User: The thioesterase YigI, from Gammaproteobacteria, presents helices and loops where greasy and aromatic side chains lie among polar and charged ones. How can a nanobody bury the former while satisfying the latter?

Target: MSDLLELGRWSLSQQPFSCLMETKFEKAEKGDVVLSLDVRDEFKQNYGAVHGGVISYMIDVGLAYAAASEIRDCVTSELKINYLRPAVGEKIVARAKSIHVGSRQVVCECQVFSRHAEEEILVAIGIGTVNRVTDNRQN

Starting nanobody: QVQLVESGGGLVQAGDSLRLSCAASGRFSRFSAIGWFRQAPGKERERVASINLGTDREDYADSVKGRFTISRDNAKRTLYLQMNTLKPEDTAVYYCAAWRGHFFPYWGQGTQVTVSS

Here is the predicted structure of the unmutated complex.
């Protein structure tokens, strides 16, 4: 069932930064999400590869949505990123999954691919912890 | 935590009107957006109408434009969907949804709307 996909697309469309990046939701299942964006010149560093900041954004949003598909309101506590290869394709794809769902936090992983035509190359990997937001701030 | 309870569904004939209500457990000021979704048997859940609470912008699916109107009453913490000129294609479970500015919205249990020809 892809109920989460339409909800994720709705929430993404309400986030100004993700709208600026033109990020797309490709898949949204419990604990398993895929996001993408099309590379623009503004995303490139001075040698033509996609800037590490764009890669880190894709990991951050991917980990958060993977966790949010398991729990409701949440915020990223920490993430660690390994940049593996230059991202030189025209599309960036982030595939994120939950690893462990605890009572107050979810640990997630994310793989980021650079796509050129039909070929994808792994360019970064991340792991992070996403915490539940407590309800006491809502009163 | 956040509870949303839909009501007003039922069995009606094509051409009829219905008004759905959604009671929220908290003030709408706690949310960034509110709306209605629906799910027909064997189909994916789709957005019907929504209100962005920061801008008051209303958005409608093409299939319901001109026939459905979303509205709200902040004092009563209630969201409404006025559905006019109902068609058999509008048959679905209708869900109220609320988004607090975090990733996935909350939603209710749904209310059945059945439109006979």
């Amino acid at each position: 069932m892809s109920d989460l996909l339409e909800l994720g697309r709705w929430s993404l469309s309400q986030q100004p930064f993700s709208c600026l990046m033109e990020t797309k939701f490709e898949k949204a299942e419990k604990g398993d999400v895929v996001l993408s964006l099309d590379v623009r010149d503004e995303f490139k560093q001075n040698y033509g590869a996609v800037h590490g900041g764009v890669i880190s954004y894709m990991i951050d949003v991917g980990l958060a949505y993977a966790a949010a598909s398991e729990i409701r309101d949440c915020v990223t506590s920490e993430l660690k990123i390994n940049y593996l290869r230059p991202a030189v394709g025209e599309k960036i794809v982030a595939r994120a999954k939950s690893i462990h769902v605890g009572s107050r936090q979810v640990v997630c992983e994310c793989q980021v691919f650079s796509r050129h035509a039909e070929e994808e190359i792994l360019v970064a990997i991340g792991i992070g912890t996403v915490n539940r937001v407590t309800d006491n701030r809502q009163n | 935590q956040v509870q949303l309870v839909e009501s007003g569904g039922g069995l009606v004939q094509a051409g009829d009107s219905l008004r759905l209500s959604c009671a929220a457990s908290g003030r709408f000021s706690r949310f960034s957006a509110i709306g209605w979704f629906r799910q027909a048997p064997g189909k994916e859940r789709e957005r019907v109408a929504s209100i962005n609470l920061g801008t008051d912008r209303e958005d409608y699916a093409d299939s319901v434009k001109g026939r459905f109107t979303i509205s709200r009453d902040n004092a009563k913490r209630t969201l409404y969907l006025q559905m006019n000129t109902l068609k058999p294609e509008d048959t679905a479970v209708y869900y109220c949804a609320a988004w607090r500015g975090h990733f996935f919205p909350y939603w209710g249990q749904g209310t059945q709307v059945t439109v006979s020809s």

Advisor: Each edit to the nanobody probes that balance and is compared with the running best. All structures and binding changes here are computational predictions, not observations. Residues are numbered sequentially along each chain, without an antibody numbering scheme.

User: What does F104->L do in CDR3?

Advisor: It is predicted to bind much better and becomes the running best. The starting nanobody has no reliable placement, whereas this design settles with L104 against target S69. The phenylalanine may be too bulky, though there are no earlier contacts to compare.

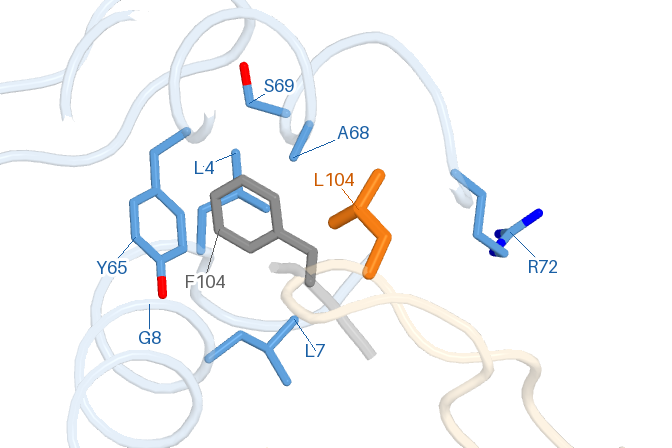
F104->L near target S69 and R72, with the old side chain gray, the new one orange and target residues blue. Dashes in these pictures mark polar contacts in a single prediction; the text goes by what most predictions agree on, which may be fewer bonds.

User: And its neighbor, F103->N?

Advisor: Predicted binding diminishes sharply, so F103 stays. Its ring nestles among target L4, L7, G8, Y65, A68 and S69, and with asparagine the nanobody has no dependable position. A small polar amide probably cannot fill this largely hydrophobic pocket.

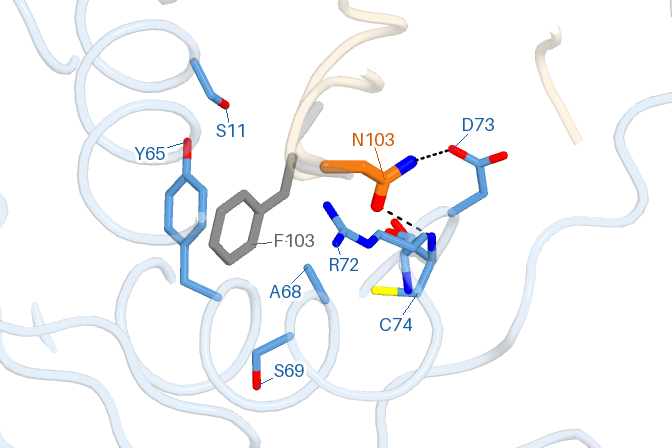
F103->N with target Y65, A68 and S69.

User: What about P105->L in the same loop?

Advisor: This is predicted to bind much worse and is dropped. Proline touches target L7 and hydrogen-bonds through its backbone to target R72, while leucine leaves the placement uncertain. Its length or a changed loop shape could be responsible.

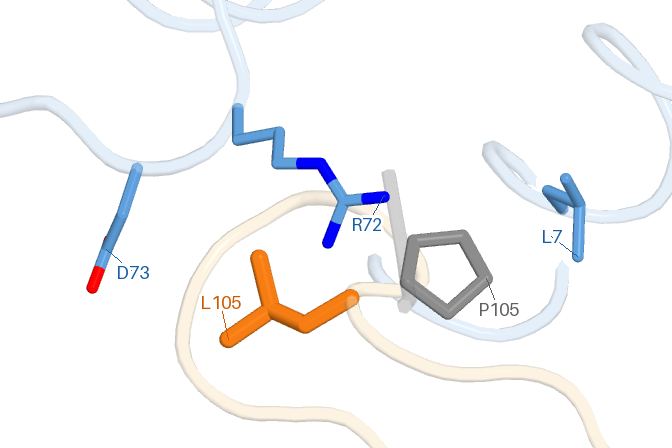
P105->L with target L7, R72 and D73.

User: How does A33->L fare in CDR1?

Advisor: It is predicted to bind worse, so alanine remains. Leucine keeps alanine's contact with target W10 and reaches target Q14, but nanobody S50 loses its hydrogen bond to W10. The added bulk seems to disturb how that tryptophan sits.

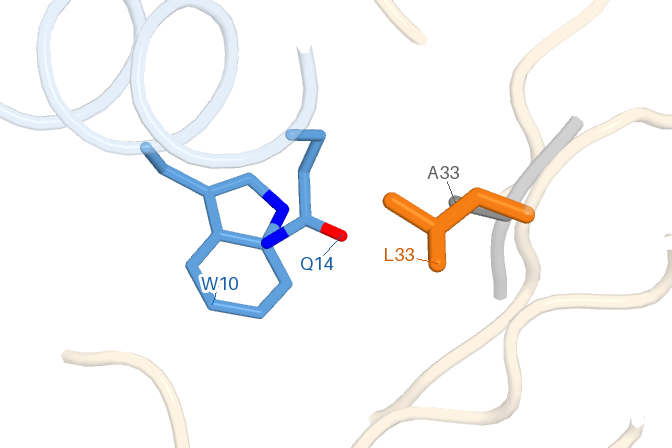
A33->L with target W10 and Q14.

User: Back in CDR3, what about H102->L?

Advisor: The edit is predicted to boost binding and joins the running best. Leucine preserves histidine's backbone hydrogen bond to target S11 and adds contact with target Q15, A64, Y65 and A68. A less polar side chain plausibly suits those alanines and the aromatic ring.

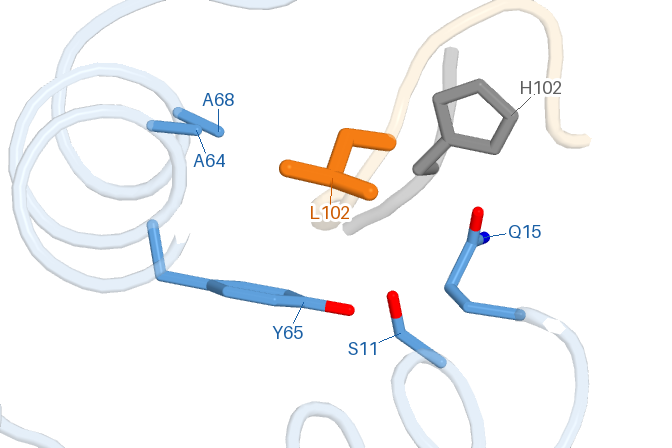
H102->L with target S11, Q15, A64, Y65 and A68.

User: What does T55->S do in CDR2?

Advisor: Predicted binding is essentially unchanged, and threonine stays. Neither residue touches the target consistently, so removing a methyl group probably matters little.

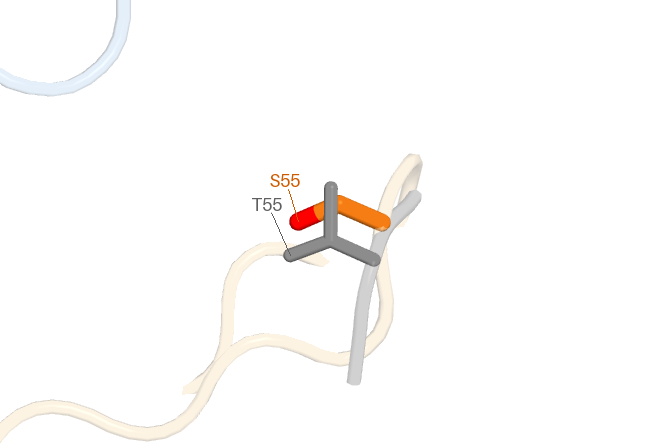
T55->S, with no target residue near enough to be drawn.

User: And L102->Y in CDR3?

Advisor: It is predicted to bind about equally well, so leucine is kept. Tyrosine retains the bond to target S11 and contact with A64, Y65 and A68, and adds a hydrogen bond to A64's backbone. It gives up target Q15, however, and nanobody F103 loses target F25, so gains and losses may cancel.

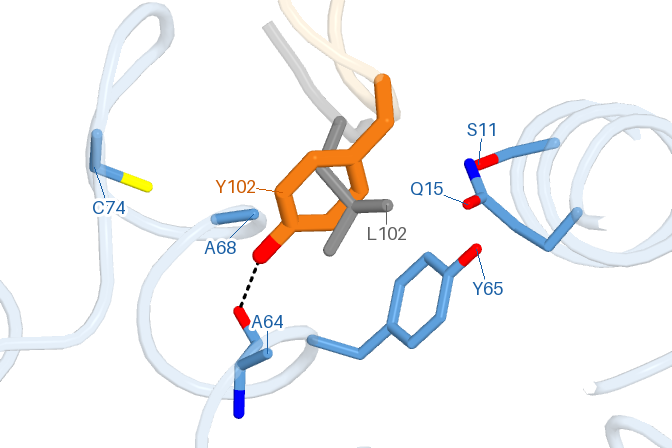
L102->Y with target S11, A64, Y65 and A68.

User: How about W99->L, also in CDR3?

Advisor: This design is predicted to bind better and becomes the running best. Tryptophan touches only target W10, while leucine also reaches L7 and S11. The nanobody shifts, bringing its A33 against target Q14 and its F37 against W10, at the cost of some other contacts. The smaller side chain may let the target helix sit more snugly.

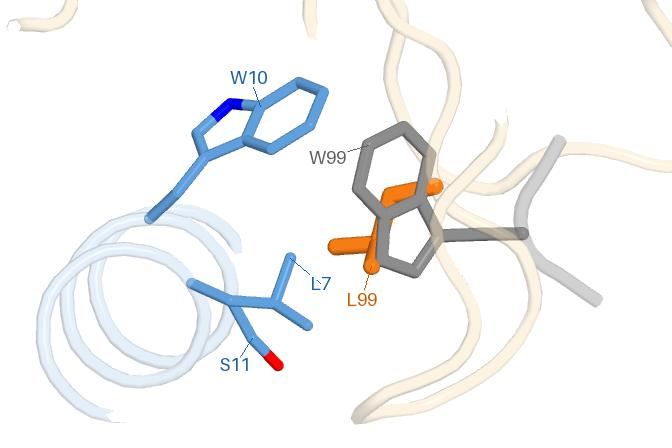
W99->L with target L7, W10 and S11.

User: What happens with R27->Y in CDR1?

Advisor: Predicted binding hardly moves, and the edit is set aside. Arginine touches target N139, whereas tyrosine has no lasting partner. That contact at the target's tail appears dispensable.

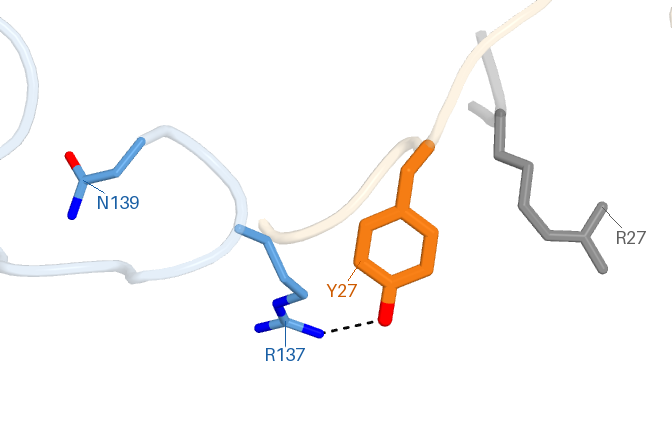
R27->Y with target R137 and N139.

User: And L104->V in CDR3?

Advisor: It is predicted to bind about the same, so leucine remains. With the nanobody now shifted, either residue rests against target R72, and the shorter valine apparently suffices.

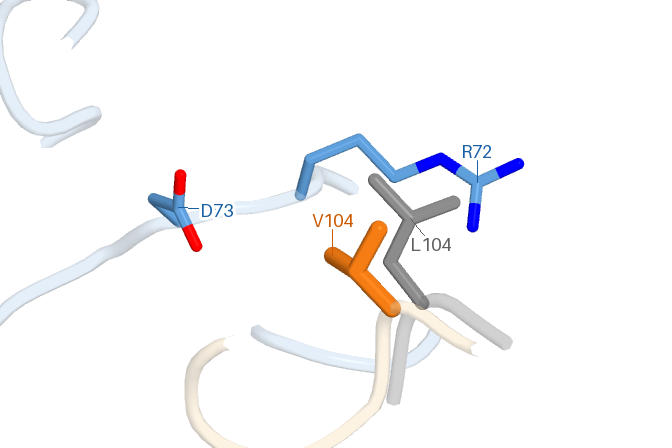
L104->V with target R72 and D73.

User: What about two CDR3 edits together, G101->S + P105->V?

Advisor: The pair is predicted to boost binding, and both are carried forward. Glycine only grazes target S11 and D73, while serine hydrogen-bonds to D73. Valine trades proline's contact with target L7 for one with W10. Nanobody R45 gains a salt bridge to target D3, as nanobody R100 loses one to D73. A hydroxyl suits the carboxylate and valine suits the indole, but neither edit can be credited alone.

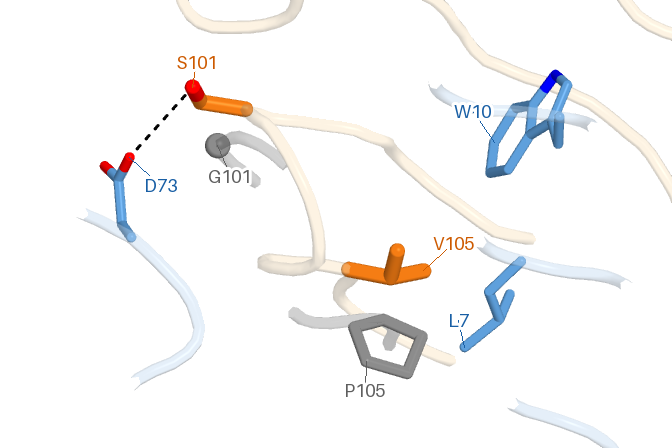
G101->S + P105->V with target L7, W10 and D73.

User: How does G35->F fare in CDR1?

Advisor: Predicted binding diminishes greatly, so glycine stays. Glycine just brushes target W10, while phenylalanine presses on W10 and Q14. The nanobody shifts, parting its A33 from W10 and its F37 from target L7, and breaking its R47 backbone bond to target E6. The ring probably takes space that W10 needs.

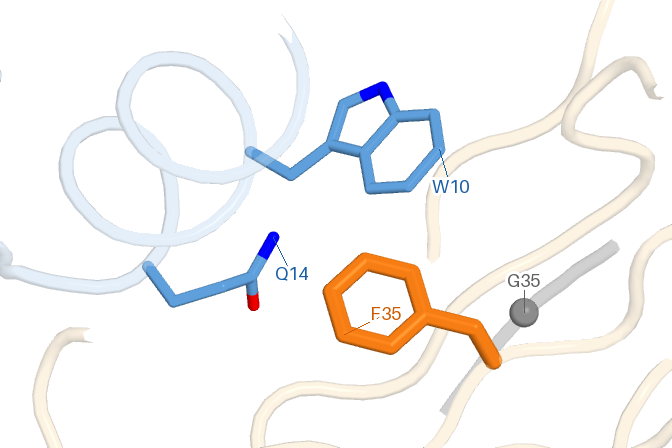
G35->F with target W10 and Q14.

User: What does a charge do in CDR3, with L104->D?

Advisor: Binding is predicted to stay about level, and leucine is retained. Leucine touches target R72 and D73 and makes a backbone hydrogen bond with R72. Aspartate forms a salt bridge with R72 but lies near the like-charged D73. The backbone bonds from nanobody positions 103 and 104 to R72 disappear, as does the S101 bond to D73, while nanobody R30 and R100 pair with D73. These exchanges seem to balance.

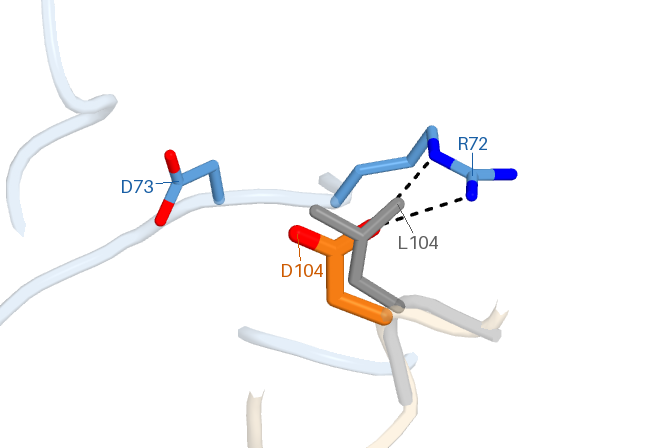
L104->D with target R72 and D73.

User: And L102->V in that loop?

Advisor: It is predicted to bind far worse and is discarded. Valine still touches target Y65 and A68 but loses leucine's backbone bond to S11, and nanobody F103 and L104 lose their backbone bonds to target R72. Unlike histidine, leucine and tyrosine, valine branches right beside the backbone, which may distort the loop.

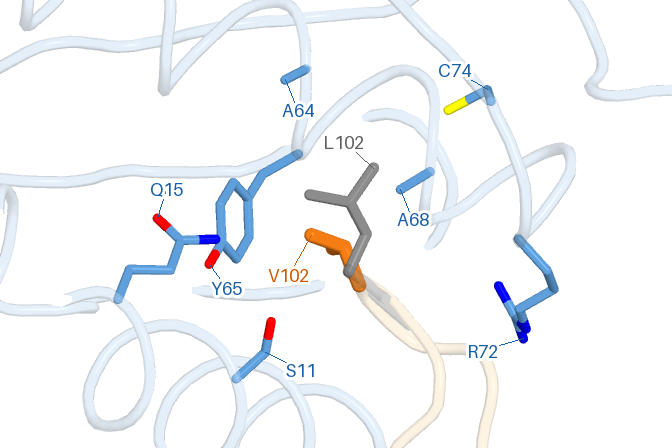
L102->V with target S11, Y65, A68 and R72.

User: What about S50->G in CDR2?

Advisor: The edit is predicted to diminish binding, so serine stays. Serine both touches and hydrogen-bonds to target W10, which glycine scarcely reaches. The CDR3 backbone bonds to target R72 also vanish. The hydroxyl likely helps hold the indole in place.

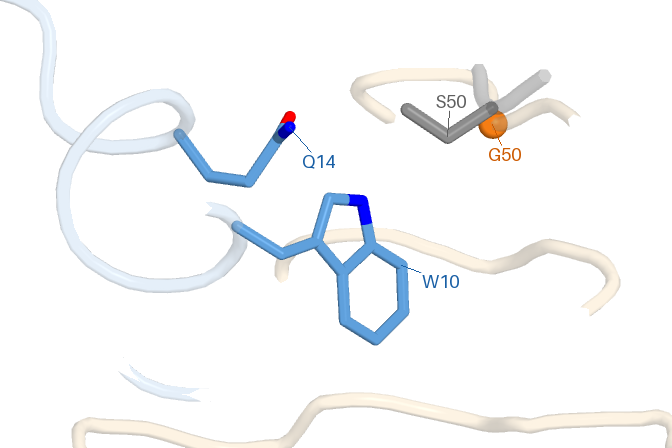
S50->G with target W10 and Q14.

User: And N52->T, also in CDR2?

Advisor: Predicted binding is much the same, and asparagine remains. Both residues hydrogen-bond to target Q14. Threonine adds some packing there, while nanobody V105 loses target W10. Either small polar side chain seems adequate.

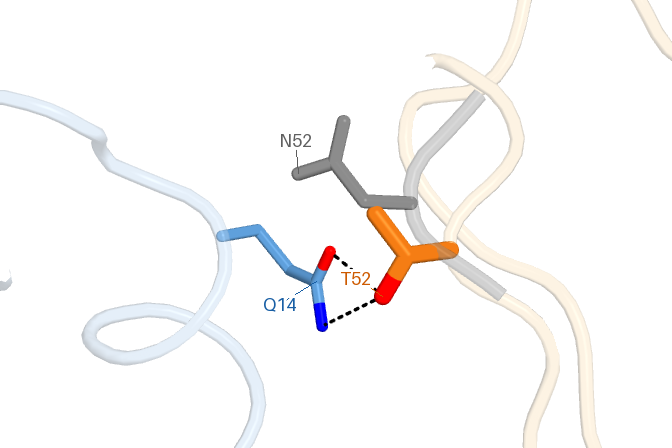
N52->T with target Q14.

User: Which design is best overall, and what does this target want?

Advisor: The best carries W99->L + G101->S + H102->L + F104->L + P105->V, all in CDR3. It has a confidently modelled interface and is predicted to bind much better than the start.

Final nanobody: QVQLVESGGGLVQAGDSLRLSCAASGRFSRFSAIGWFRQAPGKERERVASINLGTDREDYADSVKGRFTISRDNAKRTLYLQMNTLKPEDTAVYYCAALRSLFLVYWGQGTQVTVSS

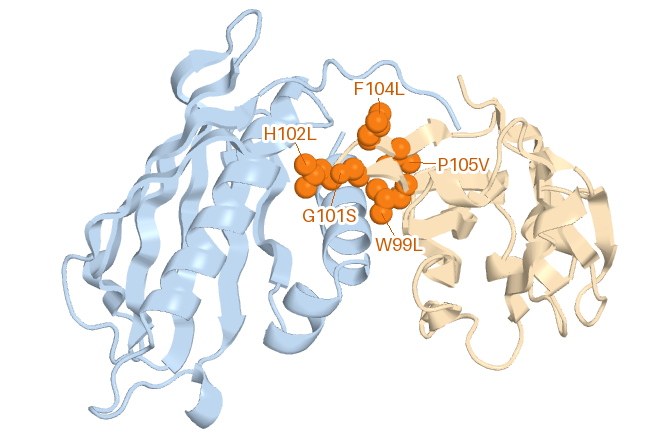
The whole final complex, with the target pale blue, the nanobody pale orange and side chains that differ from the start as orange spheres.

The predictions favor a binder that fills one hydrophobic pocket and makes room for target W10. Nanobody F103 supplies the large nonpolar ring for the pocket around target L4, L7, Y65 and A68. Beside it, position 102 does best with leucine or tyrosine, keeping its backbone bond to target S11. Around W10, the favored nanobody residues are a small A33 and G35, a hydrogen-bonding S50 and leucine at 99, with framework F37 adding contact.

Polar contacts complete the modelled interface: CDR3's backbone meets target R72, nanobody R45 meets D3, and asparagine or threonine at 52 meets Q14. Serine at 101 and valine at 105 are favored as a pair. Position 104 accepts leucine, valine or aspartate, and the edits at 27 and 55 make little difference.

The predictions argue against bulk at 33 or 35, tryptophan at 99, glycine at 50, valine at 102, a small polar residue at 103, phenylalanine at 104 and leucine at 105. Extra contact with the target can be a poor trade when it displaces the neighbors' interactions.